How does a small protein grip a helix whose face is largely alanine, glycine and aliphatic side chains, with charged residues at either end? That was the problem posed by this site on a DUF4398 domain-containing protein from an unclassified Pseudomonas.

The target sequence was: MINSSRTLLLTLAIGGSLALAGCAGNPPTEQLASANAVIKSAEAAGGPEYAPADMKAAQDKMTQAQLLMQGQEYEQARRLIEQAEADARVAERRALAGKAQRGLHDAQQGVQQIREEGSRTPIIVQ

The starting binder, 63 residues forming two helices, was: SPEVEDKLITLTLITLIDIIALKAKMRKRGGGTERERRRLRRLKRAHAILLTSLNEELAVDAA

Here is the predicted structure of the unmutated complex.
């Protein structure tokens, strides 16, 4: 049994695996930046108040993606980052819609009060 | 939603008409009473809320 042959074959197998890992993809830097921007936009729109579950899901997926990136599992990390961005977009839309509906309700009450007060013009006594 | 948008547009226009009518009434008198000035401020505030809410509703599809 030739120990040099076994050592050479193991070295080539390791080298081959490194080449395949190098073809597996790049770190998902662009997707990470995009997802963070949407999460910040959803926070500014009121996502924690109007869509707390979607905000939590987005944040949890970003945390999981960070762990995958540390293990160099970039394709799985990218997929989670894209899902986190989708959750954040839902949160942003729900926050905008919720605020619009609240504003409509508040304005309806305010305008109704203003109009009712105007119709109660005091009677002028001589 | 189209229903919320329609309500926002309608109430915004109604409130604007009320503002314009009140301003015209106050101008015809050479100025307004304090009650009329308070009423005008409240209508303007309601109109501003409606414009903000309309912008938020229009932004839903862009998100």
């Amino acid at each position: 049994m030739i120990n040099s042959s076994r050592t050479l074959l193991l070295t080539l197998a390791i080298g081959g695996s490194l080449a395949l890992a190098g073809c597996a993809g790049n770190p998902p830097t662009e997707q990470l930046a995009s997802a963070n921007a949407v999460i910040k936009s959803a926070e500014a729109a009121g996502g924690p108040e109007y869509a707390p579950a979607d905000m939590k899901a987005a944040q949890d997926k970003m945390t999981q993606a960070q762990l995958l990136m540390q293990g160099q599992e970039y394709e799985q990390a990218r997929r989670l980052i894209e899902q986190a961005e989708a959750d954040a977009r839902v949160a942003e839309r729900r926050a905008l819609a919720g605020k619009a509906q609240r504003g409509l309700h508040d304005a309806q009450q305010g305008v109704q009060q203003i109009r009712e007060e105007g119709s109660r013009t005091p009677i002028i006594v001589q | 939603s189209p229903e919320v948008e329609d309500k926002l547009i309608t109430l915004t226009l109604i409130t604007l008409i009320d503002i314009i009518a009140l301003k015209a009434k106050m101008r015809k008198r050479g100025g307004g009473t304090e009650r009329e000035r308070r009423r005008l401020r409240r209508l303007k505030r309601a109109h501003a809320i409606l414009l903000t809410s309309l912008n938020e509703e229009l932004a839903v599809d862009a998100a």

Every structure and binding change here was computed, and none was measured. A script made each mutant from the best design so far, which we will call the parent sequence, and each was judged against that parent.

## Mutant 1: positions 11 and 43

With p.Leu11Pro and p.Leu43Phe in place, the target was predicted to be engaged far less well. The binder's Leu11, in the first helix, had rested against target Ala107 and Gln108, and its Leu43, in the second, against target Ile114. The mutant could not be placed reliably. Proline probably disrupted its helix, though phenylalanine's bulk may have shared the blame.

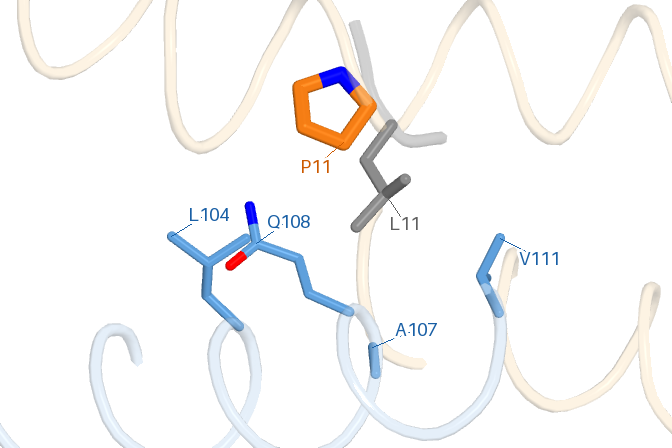
The p.Leu11Pro swap, with the old side chain gray, the new one orange, and target Leu104, Ala107, Gln108 and Val111 blue. Dashes in these pictures mark polar contacts in a single prediction; a bond that most other predictions lack is treated as absent in the text.

## Mutant 2: position 57

For p.Glu57Ala, predicted affinity went down. The binder's Glu57 had only grazed target Ala97 and Ala100, yet with alanine no dependable binding arrangement emerged. Such faint contacts did not explain the loss.

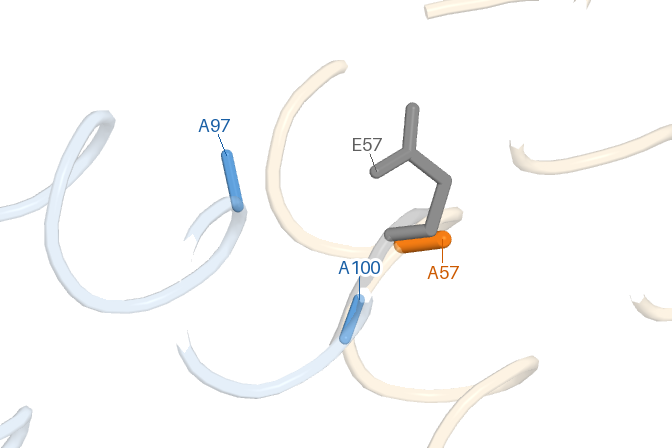
The p.Glu57Ala swap beside target Ala97 and Ala100.

## Mutant 3: position 8

The computed outcome of p.Leu8Lys was a large loss of binding. Leu8, in the binder's first helix, had met target Leu104, and with lysine the binder's placement became uncertain. Presumably a charge was too costly to bury against that nonpolar partner.

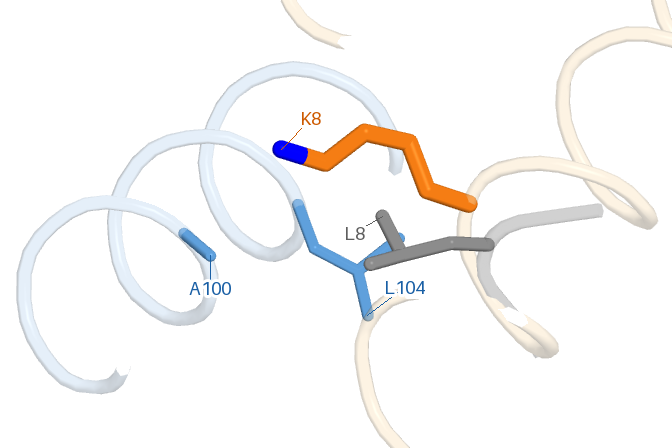
The p.Leu8Lys swap with target Ala100 and Leu104.

## Mutant 4: positions 42 and 57

Once p.Arg42Tyr and p.Glu57Tyr were built in, the binder was predicted to be a much looser partner. Its Arg42 had done two jobs from the second helix, lying against target Ile114 and forming a salt bridge with target Glu117. No convincing complex remained. Losing that charge pair was a plausible cause, but the tyrosine at 57 could also have contributed.

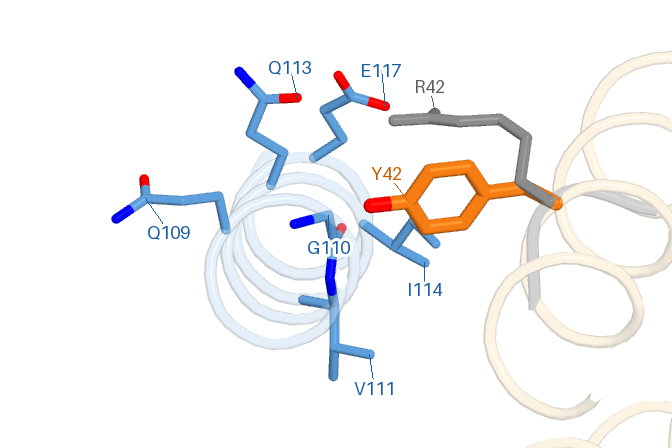
The p.Arg42Tyr swap, overlaid on the parent's pose, near target Gln113, Ile114 and Glu117.

## Mutant 5: positions 11 and 63

Following p.Leu11Met and p.Ala63Asp, the binder was expected to hold the target less tightly. Its new contacts could not be assigned with confidence. Flexible methionine may have fitted target Ala107 and Gln108 less well than leucine had. The binder's terminal Ala63 had touched target Glu92 and Arg93, so aspartate might also have been repelled by the glutamate.

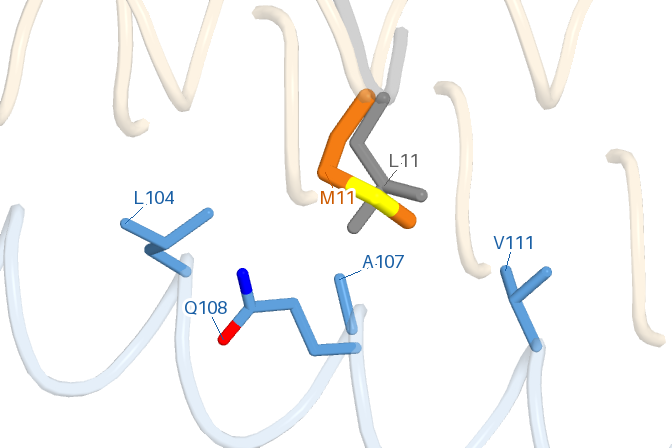
The p.Leu11Met swap among target Leu104, Ala107, Gln108 and Val111.

## Mutant 6: positions 49 and 63

With p.Ile49Leu and p.Ala63Arg, modelled engagement of the target waned sharply. The binder's Ile49 had covered target Gly103, and its Ala63 had sat by target Glu92 and Arg93. The mutant had no trustworthy placement. A long cationic side chain may have suited that arginine-rich stretch poorly, although this pair alone could not separate the swaps.

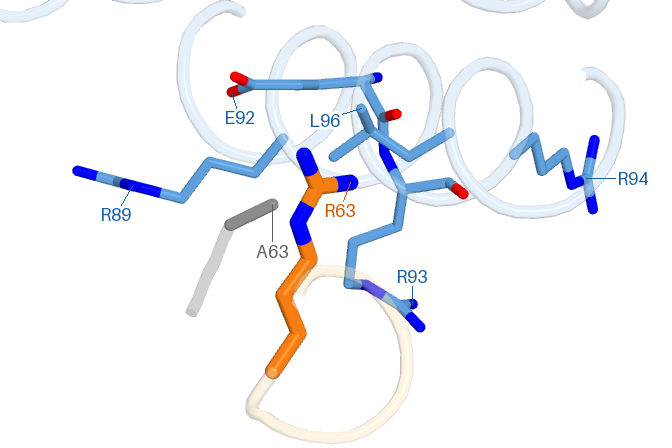
The p.Ala63Arg swap, overlaid on the parent's pose, near target Arg89, Glu92, Arg93 and Arg94.

## Mutant 7: position 50

With p.Leu50Phe in place, predicted engagement was far poorer. Leu50, in the binder's second helix, had nestled against target Ala107, whereas phenylalanine left the complex poorly defined. The ring was probably too bulky where the helices ran close. The starting design remained the parent sequence.

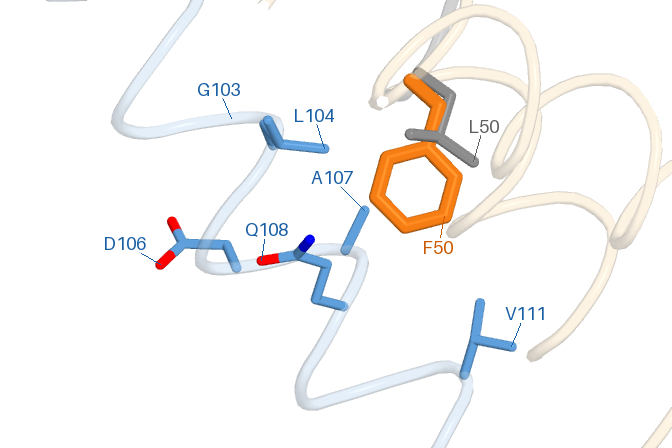
The p.Leu50Phe swap, overlaid on the parent's pose, near target Gly103, Leu104 and Ala107.

## Mutant 8: position 14

For p.Ile14Glu, predicted affinity went up markedly. Ile14, in the binder's first helix, had scarcely reached target Arg115, but glutamate formed a salt bridge with it. That arginine already paired with binder Asp18 in the parent, and the gain likely came from replacing a nearly idle hydrocarbon with another complementary charge. This mutant became the parent sequence.

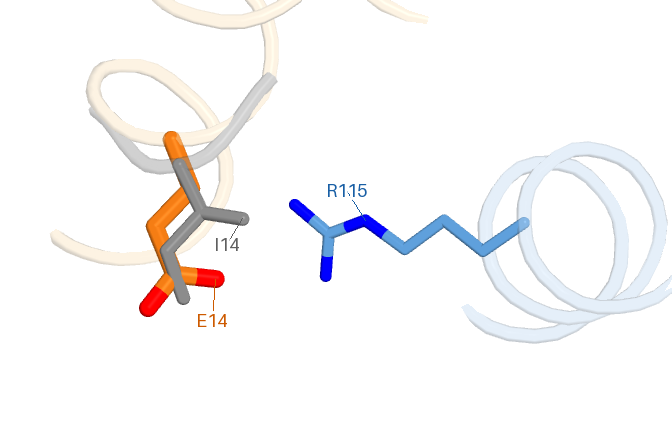
The p.Ile14Glu swap beside target Arg115.

## Mutant 9: position 56

The computed outcome of p.Glu56Val was a large loss of binding. Glu56, in the binder's second helix, had lain across target Leu96, Lys99 and Ala100, with a salt bridge to the lysine and a hydrogen bond to the alanine's backbone. The valine mutant gave no reliable complex. Short and branched near the backbone, valine may have both failed to span this patch and weakened the helix.

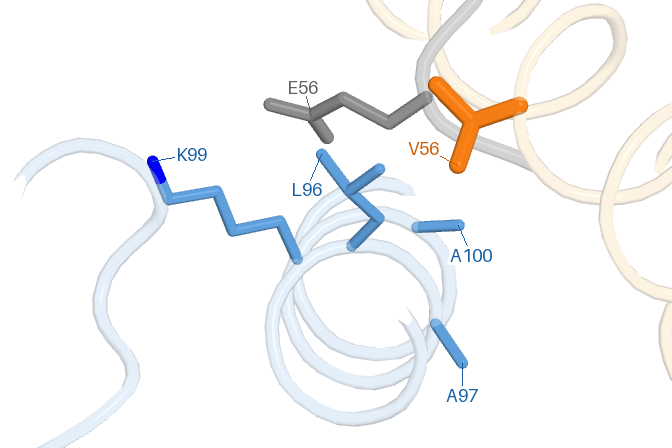
The p.Glu56Val swap with target Leu96, Lys99 and Ala100.

## Mutant 10: position 60

Once p.Val60Gly was built in, the binder was predicted to be a looser partner. Its Val60, late in the second helix, had pressed against target Arg93, Leu96 and Ala97, while glycine merely brushed Arg93 and Leu96. Lost packing was the likely cause, perhaps compounded by a floppier helix end.

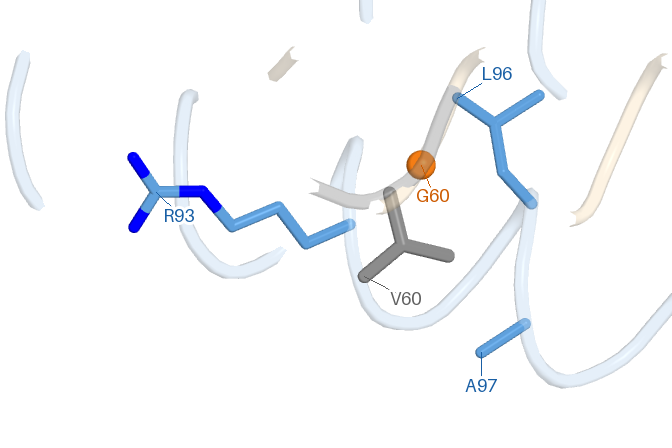
The p.Val60Gly swap with target Arg93, Leu96 and Ala97.

## Mutant 11: positions 50 and 56

Following p.Leu50Lys and p.Glu56Arg, the binder was expected to bind far less tightly. Its position on the target became uncertain, but the old contacts suggested two problems. Lysine put a charge where leucine had met target Ala107, and arginine turned an attraction to target Lys99 into a possible repulsion. Either might have sufficed.

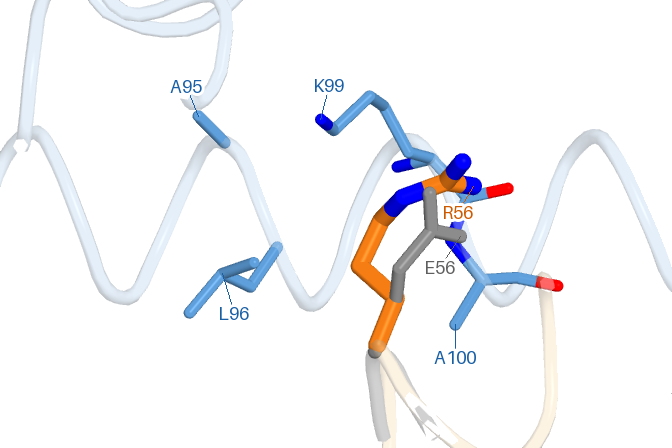
The p.Glu56Arg swap, overlaid on the parent's pose, near target Leu96, Lys99 and Ala100.

## Mutant 12: positions 14 and 18

With p.Glu14Arg and p.Asp18Gln, modelled engagement fell steeply. Both binder acids had formed salt bridges with target Arg115, and no credible arrangement replaced them. Removing both negative charges while adding a positive one probably made this surface unwelcoming to the target's arginine.

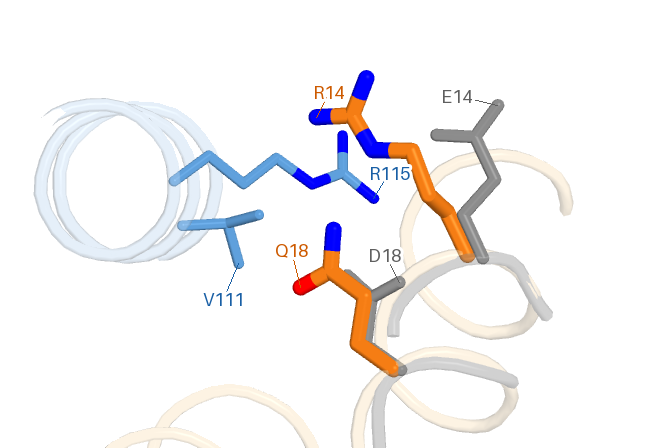
The p.Glu14Arg and p.Asp18Gln swaps, overlaid on the parent's pose, near target Val111 and Arg115.

## Mutant 13: positions 4 and 57

With p.Val4Pro and p.Glu57Tyr in place, the target was predicted to be engaged much more weakly. Binder Val4 had only skimmed target Leu104, as binder Glu57 had target Ala97 and Ala100, and the mutant could not be positioned securely. Contacts therefore explained little. Proline may have disturbed the first helix, or tyrosine may have been poorly tolerated.

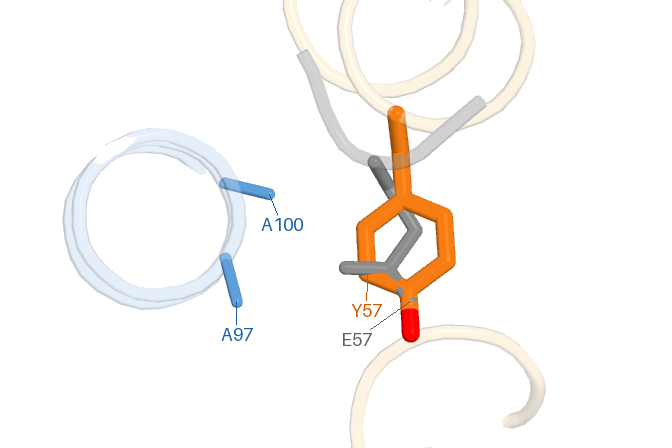
The p.Glu57Tyr swap beside target Ala97 and Ala100.

## Mutant 14: position 56

For p.Glu56Phe, predicted affinity went up. Phenylalanine gave up the salt bridge to target Lys99 and the hydrogen bond to target Ala100, yet still lay against both residues and target Leu96. Set beside the valine result, this suggested that covering the patch mattered more than pairing its charge, and that a broad ring covered it well. The swap joined Glu14 in the parent sequence.

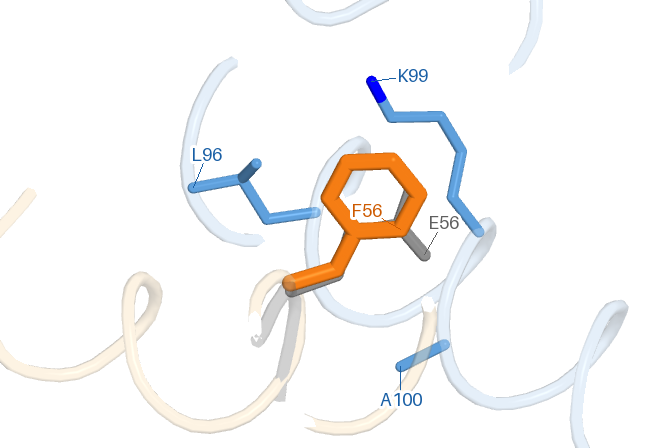
The p.Glu56Phe swap with target Leu96, Lys99 and Ala100.

## Mutant 15: positions 18 and 46

The computed outcome of p.Asp18Met with p.Ala46Ile was a gain in binding. Binder position 18 traded its salt bridge with target Arg115 for packing against target Val111. In the second helix, Ala46 had hardly reached target Ala107 and Val111, whereas isoleucine settled against both and against target Gly110. Fuller nonpolar packing probably helped while Glu14 still served the arginine, but neither swap was tested alone. Both were carried forward.

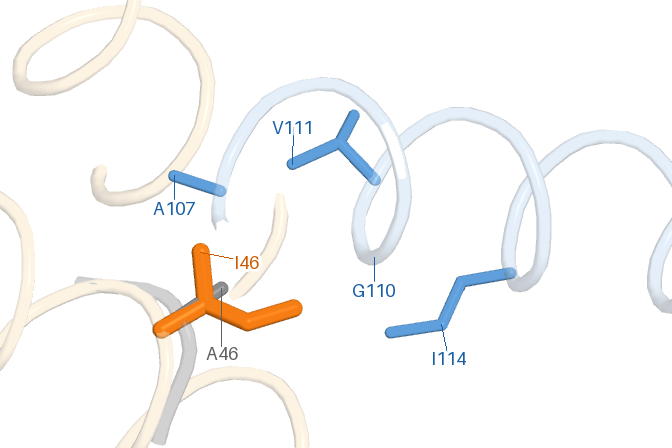
The p.Ala46Ile swap among target Ala107, Gly110, Val111 and Ile114.

## Mutant 16: position 49

Once p.Ile49Leu was built in, the binder was predicted to be an essentially unchanged partner. Leucine kept isoleucine's contact with target Gly103 and added target Asp106 and Ala107, to no evident benefit, so the parent sequence kept Ile49. This pointed toward p.Ala63Arg as the trouble in mutant 6, though the parent had since changed.

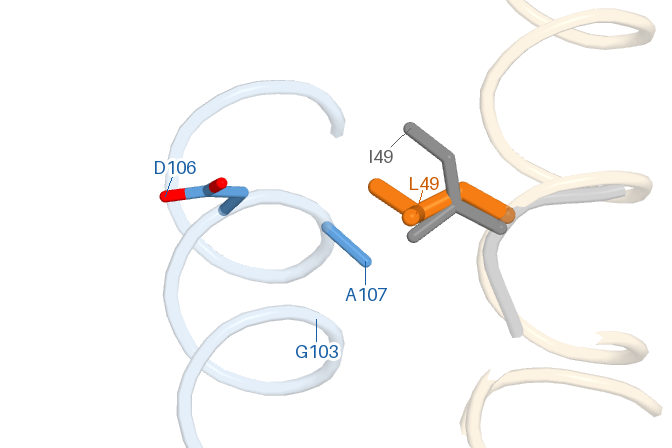
The p.Ile49Leu swap with target Gly103, Asp106 and Ala107.

## What the target wanted

The best design carried p.Ile14Glu, p.Asp18Met, p.Ala46Ile and p.Glu56Phe. It was predicted to bind far better than the start, through a confidently modelled interface.

Its sequence was: SPEVEDKLITLTLETLIMIIALKAKMRKRGGGTERERRRLRRLKRIHAILLTSLNFELAVDAA

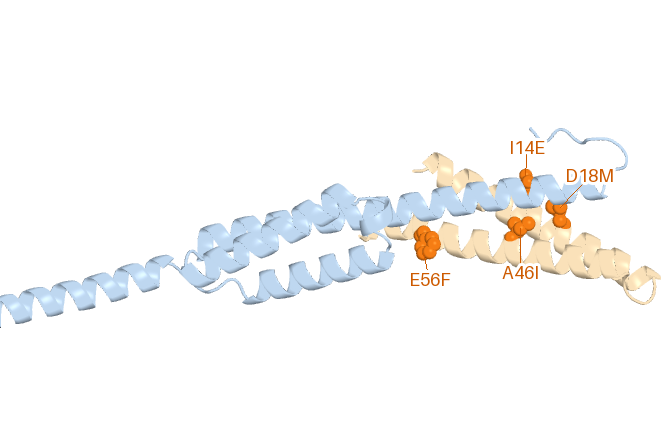
The whole final complex, with the target pale blue, the binder pale orange, and side chains that differ from the start as orange spheres.

The predictions favored a largely nonpolar strip along the target helix. Binder Leu8, Leu11 and Leu50 covered the region of target Leu104 and Ala107, binder Met18 and Ile46 together met target Val111, and binder Leu43 met target Ile114. Position 56 did best with an aromatic ring, position 60 preferred valine to glycine, and position 49 accepted isoleucine or leucine. Beside the strip, the favored design paired charges: an acid at 14 for target Arg115, and arginine at 42 for target Glu117.

The predictions argued against lysine at 8, phenylalanine at 50, valine at 56 and, for unclear reasons, alanine at 57. Less certainly, because the swaps came in pairs, they also disfavored proline in the first helix, tyrosine at 42 or 57, positive charge at 14, 50 or 56, and either charge in place of the small alanine at 63.